A largely helical protein surface poses a mixed chemical problem: a binder must cover exposed hydrophobic side chains while accommodating the polar and charged groups between them. Here that surface belonged to a DUF3349 domain-containing protein from Nostocales, and the binder was an antibody Fv. All structures were modelled, and all effects on binding were predicted from them rather than measured.

Target sequence: MTTEGTPVNIPQTALAALVDVFVQKGHPPQYAEAMATSIIFQTDLDLRNAQIANLLGWLKQEHNDIYPSALDVVGKTSEEFERRVQEG

Starting antibody: VH: EVQLVESGAEVKKPGSSVKVSCKASGDIFSAFTTSWVRQAPGQGLEWMGGITLLIGLINYAQKFQGRVTITADESTSTAYMELSSLRSEDTAVYYCARDFYPPPPSSGYAHGMDVWGQGTTVTVSS VL: QSALTQPASVSGSLGQSVTISCTGSSSDDGIYLGFSWYQQHPGKAPNLMIYDTNRASGVSNRFSGSKSGNTASLTISGLQAEDEADYYCSSKLLDNSSVFGGGTKLTVL

Predicted complex (target, then binder):
Amino acid sequence: MTTEGTPVNIPQTALAALVDVFVQKGHPPQYAEAMATSIIFQTDLDLRNAQIANLLGWLKQEHNDIYPSALDVVGKTSEEFERRVQEG
Amino acid sequence: EVQLVESGAEVKKPGSSVKVSCKASGDIFSAFTTSWVRQAPGQGLEWMGGITLLIGLINYAQKFQGRVTITADESTSTAYMELSSLRSEDTAVYYCARDFYPPPPSSGYAHGMDVWGQGTTVTVSS
Amino acid sequence: QSALTQPASVSGSLGQSVTISCTGSSSDDGIYLGFSWYQQHPGKAPNLMIYDTNRASGVSNRFSGSKSGNTASLTISGLQAEDEADYYCSSKLLDNSSVFGGGTKLTVL
């Protein structure tokens, strides 16, 4: 688990590889680009969220005194992220 | 076109296990989350768990933890759901579904199960 | 476990509009990340209608979705007979698990 510290240009290399796979399977390039972009974005988001959920679980178990504050921060951060993505 | 085709109906005795398969076609199977959703007669939809093979992410609903096992085989583009220690309450239609997030700039947390299998009826009776 | 609350039933006359709500519990530890809406006719698999606030491919513009806080809403305008169905919301949680609401039976009068 080493997603922290992933270089910025690695997602672009993976994107090109996934686009090529979809095109090789016979999909139009526009569809291939859309699907590959979605896969990269959602996979990264899913991994980061799973790591945060694991940390919250540990805090609930081992540091219950700060868990409510951490949960509040994560909730507010998730709302702000969604707002920024929707605004562009 | 993406399609999900499930295995056929099963009749099982209490205490046994059932394994339902879900074969995907048309896309890179391992990159999408395959979810399992059941619906008992006259009841609502109930998420059981899901797998995203590419990143090794497997999640189970707490209600089914310990009885459900979800696996996948990339080489055959097939997901499997095995439910053990069956009881009459497990009588239901079992769906597989592909969970997909659309590309930005839509909401970064948007999700949707955009392709569903036809459903597999599992009947548990003595 | 986290839960999504929907009304058990709603009704409306032909040509009218109805709105179905879906609310994540404020009393659980759930962090709800995005909502989706499904239509299910008897004997058929569910069909994706709305993902977050966007219509799924091929879905009539009579269907629209919105959200505010932990509440998502599905609005169906210009009600037609074929809109009579069960409607489910779903949400993804922080740990990547999902949950469905209990479902809403829409009756078209």
């Amino acid at each position: 688990m080493t997603t922290e510290g992933t270089p910025v240009n690695i997602p672009q290399t993976a994107l090109a590889a996934l686009v090529d796979v979809f095109v090789q399977k016979g999909h139009p390039p526009q569809y291939a680009e859309a699907m590959a972009t979605s896969i990269i974005f959602q996979t990264d988001l899913d991994l980061r969220n799973a790591q945060i959920a694991n940390l919250l679980g540990w805090l609930k178990q081992e540091h219950n005194d700060i868990y409510p504050s951490a949960l509040d921060v994560v909730g507010k951060t998730s709302e702000e992220f969604e707002r920024r993505v929707q605004e562009g | 076109e993406v399609q999900l085709v499930e295995s056929g109906a099963e009749v099982k005795k209490p205490g046994s296990s059932v394994k339902v398969s879900c074969k995907a076609s048309g896309d890179i199977f391992s990159a999408f989350t395959t979810s399992w959703v059941r619906q008992a007669p006259g009841q609502g939809l109930e998420w059981m768990g899901g797998i995203t093979l590419l990143i090794g992410l497997i999640n189970y609903a707490q209600k089914f933890q310990g009885r459900v096992t979800i696996t996948a085989d990339e080489s055959t583009s097939t997901a499997y759901m095995e439910l053990s220690s069956l009881r009459s309450e497990d009588t239901a239609v079992y769906y597989c579904a592909r969970d997909f997030y659309p590309p930005p700039p839509s909401s970064g947390y948007a999700h949707g199960m955009d392709v569903w299998g036809q459903g597999t009826t599992v009947t548990v009776s003595s | 476990q986290s839960a999504l609350t929907q009304p058990a039933s709603v009704s409306g006359s032909l040509g009218q509009s109805v709105t179905i709500s879906c609310t994540g519990s404020s009393s659980d530890d759930g962090i709800y990340l995005g909502f989706s809406w499904y239509q299910q006719h008897p004997g058929k698999a569910p069909n994706l209608m709305i993902y977050d606030t966007n219509r799924a491919s091929g879905v009539s513009n009579r269907f629209s979705g919105s959200k505010s806080g932990n509440t998502a809403s599905l609005t169906i305008s210009g009600l037609q007979a074929e809109d009579e169905a069960d409607y489910y919301c779903s949400s993804k949680l922080l740990d990547n698990s999902s949950v469905f609401g209990g479902g809403t039976k829409l009756t078209v009068l």

Numbering runs sequentially along each chain. Antibody residues are marked heavy or light; all others belong to the target.

The first mutant combined heavy phenylalanine 100 to tyrosine, proline 102 to leucine and glycine 108 to proline with light isoleucine 31 to methionine. Predicted binding was sharply reduced, and no reliable pose emerged. Heavy Gly108 had lain near Phe41 and Phe81, where proline may have constrained the loop unfavorably, although any of the substitutions could have been responsible.

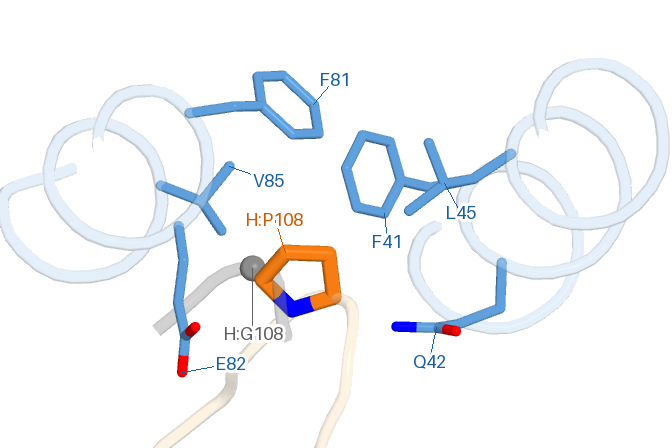
Heavy glycine 108 to proline near Phe41 and Phe81, with the old residue gray, the new orange and the target blue. Throughout, dashed lines are the polar contacts of just the one model drawn; a bond that most other predictions lack is treated as absent in the text.

Again from the starting design came heavy aspartate 27 to serine, isoleucine 55 to leucine and glycine 108 to glutamine, with light leucine 94 to lysine. This mutant badly underperformed in silico and could not be placed with confidence. Light Leu94 had nestled against Ile52, Ala53 and Val74, a nonpolar patch probably ill suited to a charge.

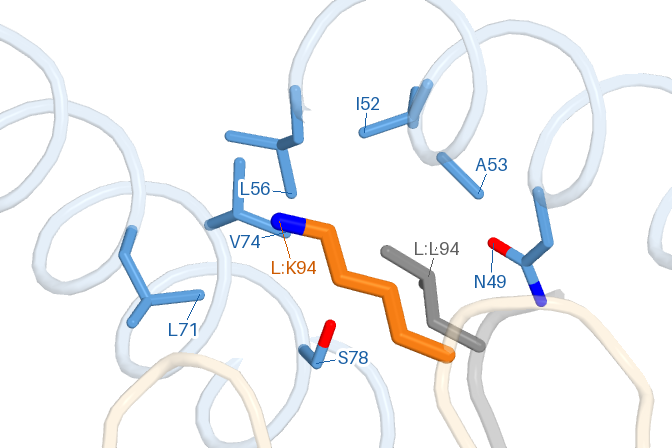
Light leucine 94 to lysine, overlaid on the earlier pose beside Ile52, Ala53 and Val74.

Heavy isoleucine 28 to valine, proline 104 to aspartate, serine 107 to lysine and glycine 108 to valine together improved predicted binding, and this mutant became the current lead. Where glycine had offered almost nothing, heavy Val108 packed against Phe41, Phe81, Glu82 and Val85. Covering this mostly hydrophobic patch plausibly helped, though its contribution was not isolated. Heavy Val28 kept isoleucine's partners, and the new charged residues only grazed the target.

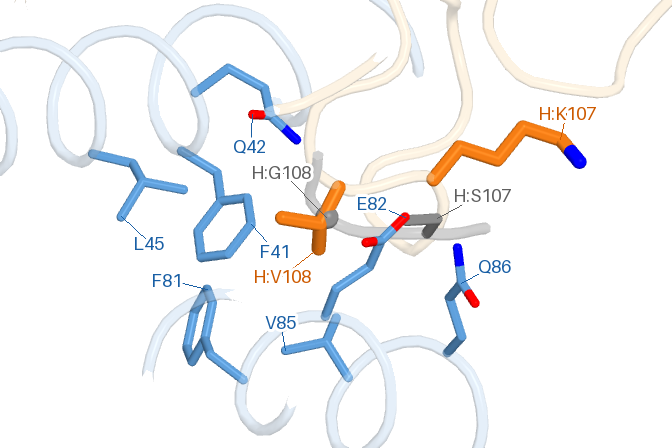
Heavy glycine 108 to valine and serine 107 to lysine near Phe41, Gln42, Phe81 and Val85.

The next mutant carried heavy tyrosine 101 to glutamine, aspartate 104 to proline and serine 106 to proline, plus light aspartate 29 to tyrosine. The modelled interaction became much weaker. Heavy position 101 lost its packing on Gln42 and hydrogen bond to Asp46, while light position 29 lost its salt bridge to Lys60. New packing by heavy Pro104 apparently could not compensate.

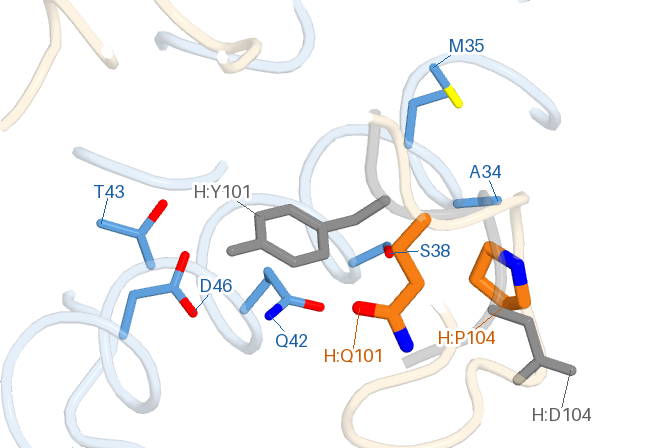
Heavy tyrosine 101 to glutamine and aspartate 104 to proline near Ser38, Gln42 and Asp46.

Heavy proline 105 to serine, with light aspartate 29 to leucine, leucine 33 to isoleucine and aspartate 95 to glutamate, gave far lower predicted affinity. Serine lost proline's contacts with Thr37 and Ser38. The Lys60 salt bridge vanished again, suggesting that the charge on light Asp29 mattered.

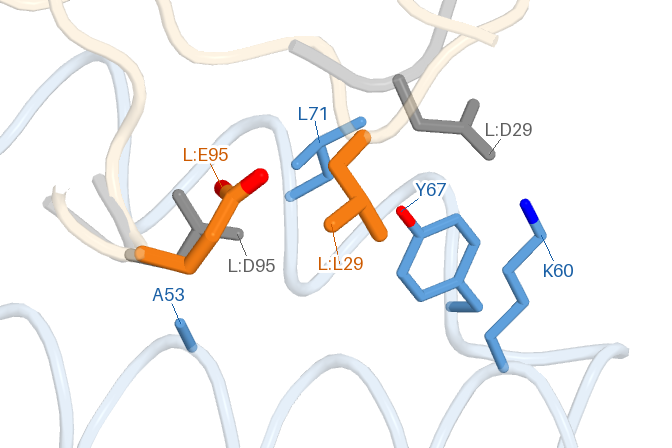
Light aspartate 29 to leucine and aspartate 95 to glutamate near Ala53, Lys60 and Tyr67.

With heavy leucine 53 to proline and tyrosine 101 to phenylalanine, the mutant outperformed the current lead in silico and replaced it. Lacking a hydroxyl, heavy Phe101 gave up the Asp46 hydrogen bond but lay against Ser38 and Ile39 as well as Gln42. Better ring packing may have outweighed the lost bond. Heavy position 53 made no lasting contact either way, but could have acted indirectly.

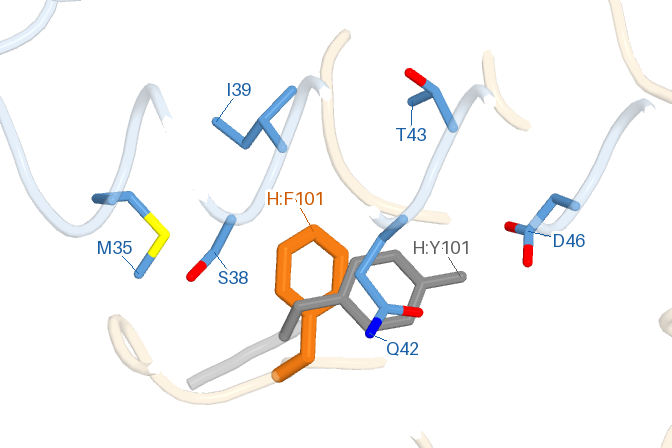
Heavy tyrosine 101 to phenylalanine among Ser38, Ile39, Gln42 and Asp46.

Heavy phenylalanine 100 to asparagine, proline 103 to lysine and tyrosine 109 to phenylalanine came with light aspartate 95 to tyrosine. The predicted effect was strongly negative, leaving no trustworthy pose. Possible costs included polar replacements for residues that had covered Met35, and removal of the heavy Tyr109 hydroxyl, the likely hydrogen-bond donor to the Ser78 backbone.

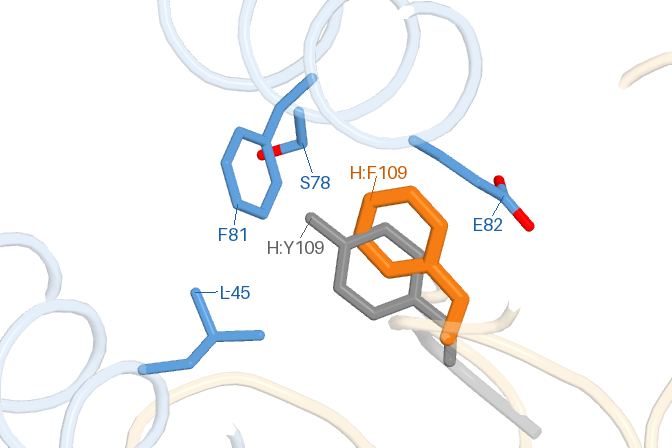
Heavy tyrosine 109 to phenylalanine, overlaid on the earlier pose near Leu45, Ser78 and Glu82.

Pairing heavy phenylalanine 100 to tryptophan with light glycine 30 to leucine strengthened the modelled interaction, and both were carried forward. The larger ring still rested on Met35, while light Leu30 found no steady partner. Elsewhere, heavy Phe101 gained packing on Met35, heavy Tyr109 on Ser78 and light Asp29 on Leu71, so the benefit may have come from surrounding residues settling.

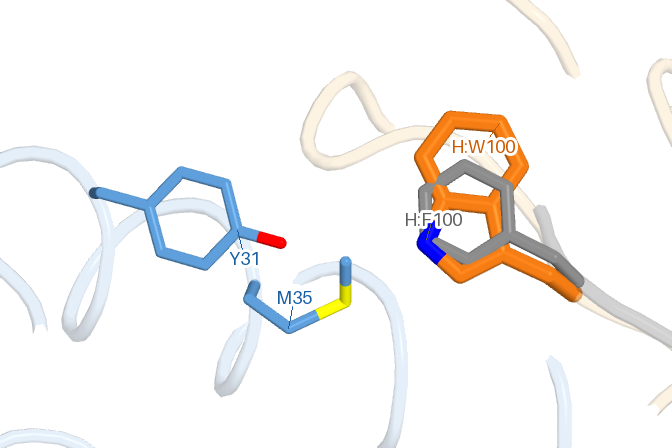
Heavy phenylalanine 100 to tryptophan beside Tyr31 and Met35.

Heavy phenylalanine 101 to arginine and valine 108 to isoleucine greatly reduced predicted binding. Arginine formed a salt bridge with Asp46 but abandoned Met35, Ser38 and Ile39. Isoleucine packed more widely but lost the backbone hydrogen bond to Gln42, and the pose shifted. The new charge pair seemed a poor exchange for aromatic packing.

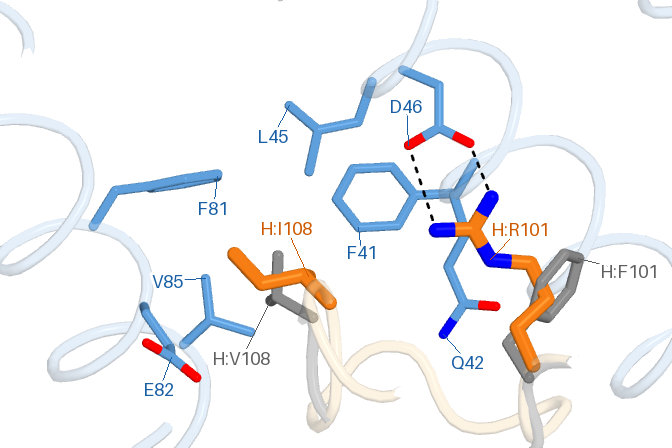
Heavy valine 108 to isoleucine and phenylalanine 101 to arginine near Phe41, Asp46 and Phe81.

Another mutant joined heavy tryptophan 100 to isoleucine, aspartate 104 to leucine and tyrosine 109 to glutamate with light aspartate 95 to leucine. Predicted affinity was much lower, and the pose was uncertain. Heavy Tyr109 had lain against Leu45 and Glu82, so glutamate may have both sacrificed packing and introduced repulsion.

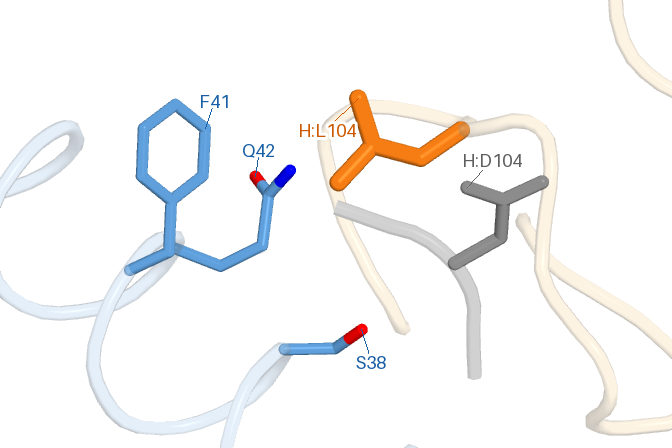
Heavy aspartate 104 to leucine, overlaid on the earlier pose near Ser38, Phe41 and Gln42.

Heavy valine 28 to aspartate and proline 103 to tyrosine had a negative predicted effect. Tyrosine retained proline's partners and added Ser38, but aspartate let go of Phe22, as might be expected of a charge beside a hydrophobic ring. Heavy Phe32 also lost its hold on Phe22 and Met35.

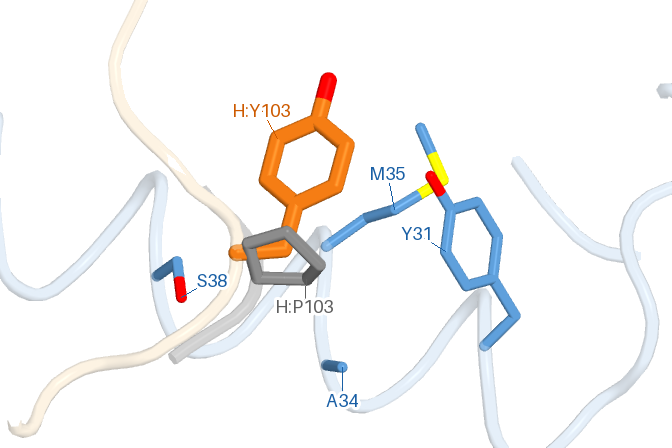
Heavy proline 103 to tyrosine beside Tyr31, Ala34, Met35 and Ser38.

After heavy tyrosine 109 to leucine and light asparagine 96 to arginine, the modelled interaction was far weaker. Leucine kept only the Glu82 contact, losing Leu45 and Ser78, while arginine lacked asparagine's hydrogen bond to the Asp46 backbone. Each substitution thus removed a bond to the target's main chain, and either could have been costly.

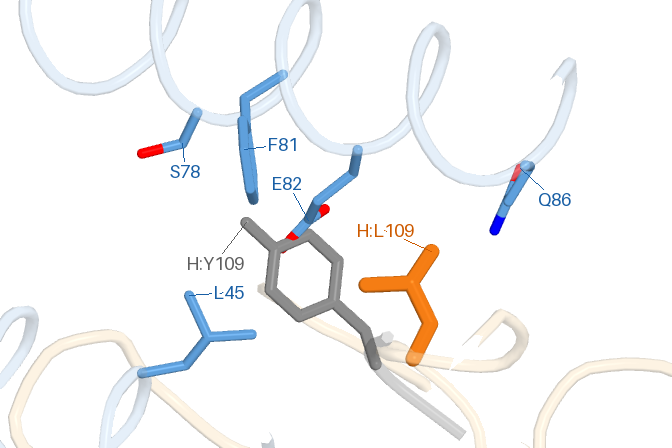
Heavy tyrosine 109 to leucine near Leu45, Ser78 and Glu82.

The mutant bearing heavy tryptophan 100 to proline and phenylalanine 101 to leucine underperformed the current lead in silico by a wide margin. Proline made no stable contact, and leucine left the Met35 to Gln42 stretch for Phe22. This suggested that hydrophobicity alone could not replace the adjacent aromatic rings.

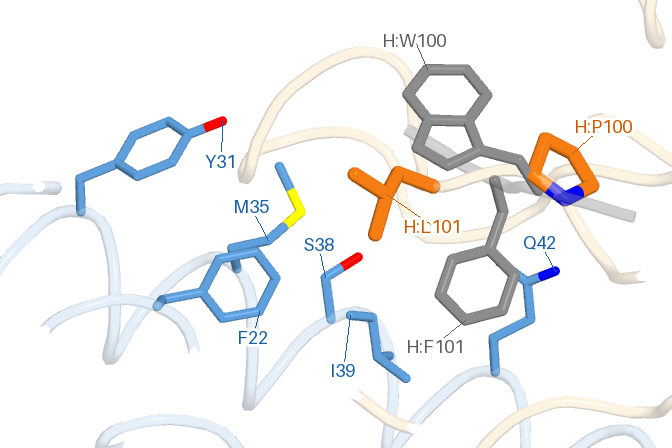
Heavy phenylalanine 101 to leucine and tryptophan 100 to proline near Phe22, Met35 and Ile39.

Heavy aspartate 104 to alanine with light leucine 33 to glutamine lowered predicted affinity steeply. Yet glutamine gained hydrogen bonds to Asn49 and Ser78, and alanine traded a backbone bond to Ser38 for one to Ala34. Some packing disappeared, including heavy Tyr109 on Ser78, but the contacts did not clearly explain so large a drop.

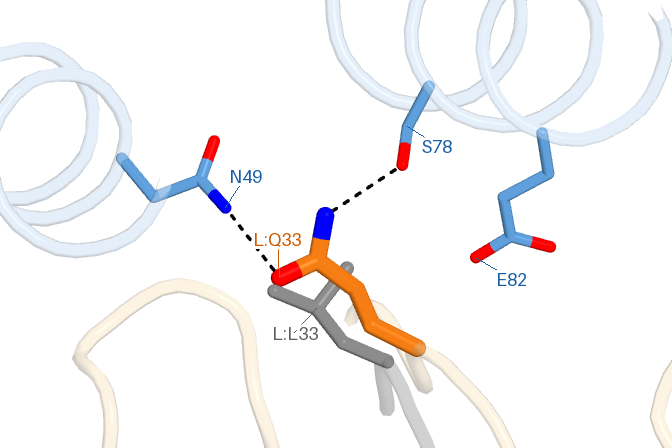
Light leucine 33 to glutamine near Asn49, Ser78 and Glu82.

Heavy phenylalanine 101 to leucine, lysine 107 to serine, valine 108 to glycine and tyrosine 109 to arginine were tried together, and predicted binding was reduced. In a shifted pose, arginine formed salt bridges with Asp46 and Glu82. These apparently failed to repay the packing lost at heavy positions 101 and 108.

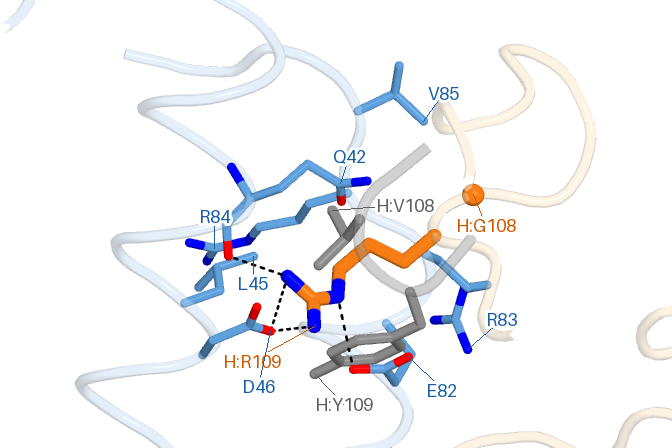
Heavy tyrosine 109 to arginine and valine 108 to glycine near Leu45, Asp46 and Glu82.

For heavy proline 105 to phenylalanine and serine 106 to leucine, the predicted effect was severely negative. Leucine reached Ser38, but phenylalanine lost proline's contact with Thr37, and heavy Ala31 and Phe32 lost packing too. Proline may have helped hold the loop in shape.

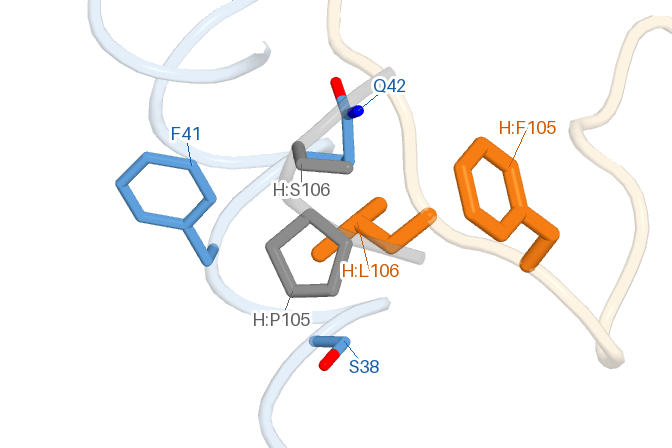
Heavy proline 105 to phenylalanine and serine 106 to leucine near Ser38, Phe41 and Gln42, with the earlier binder overlaid on the new pose.

The best design overall was the eighth mutant, with a confidently modelled interface and predicted binding far better than at the start. It carried heavy isoleucine 28 to valine, leucine 53 to proline, phenylalanine 100 to tryptophan, tyrosine 101 to phenylalanine, proline 104 to aspartate, serine 107 to lysine and glycine 108 to valine, plus light glycine 30 to leucine.

Final antibody: VH: EVQLVESGAEVKKPGSSVKVSCKASGDVFSAFTTSWVRQAPGQGLEWMGGITPLIGLINYAQKFQGRVTITADESTSTAYMELSSLRSEDTAVYYCARDWFPPDPSKVYAHGMDVWGQGTTVTVSS VL: QSALTQPASVSGSLGQSVTISCTGSSSDDLIYLGFSWYQQHPGKAPNLMIYDTNRASGVSNRFSGSKSGNTASLTISGLQAEDEADYYCSSKLLDNSSVFGGGTKLTVL

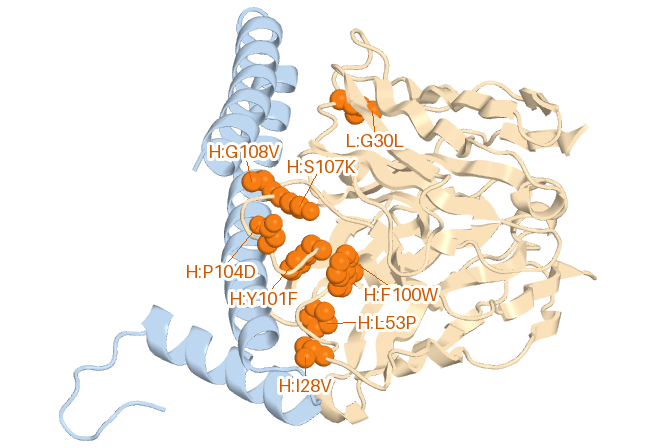
The final complex, with the target pale blue, the binder pale orange and side chains that differ from the start as orange spheres.

Because substitutions always came in groups, preferences at single positions remained inferences. The predictions favored a heavy CDR3 loop fitted closely to the helices: aromatic rings at heavy 100 and 101 over the Met35 to Gln42 stretch, prolines at heavy 103 and 105, valine at heavy 108 against Phe41 and Phe81, and tyrosine at heavy 109 reaching Leu45 and Ser78. Around it, they favored hydrophobic residues at heavy 28 and light 94, an acid at light 29 for Lys60, and asparagine at light 96 for the Asp46 backbone. They disfavored placing charges on hydrophobic patches or trading established packing for new salt bridges and hydrogen bonds.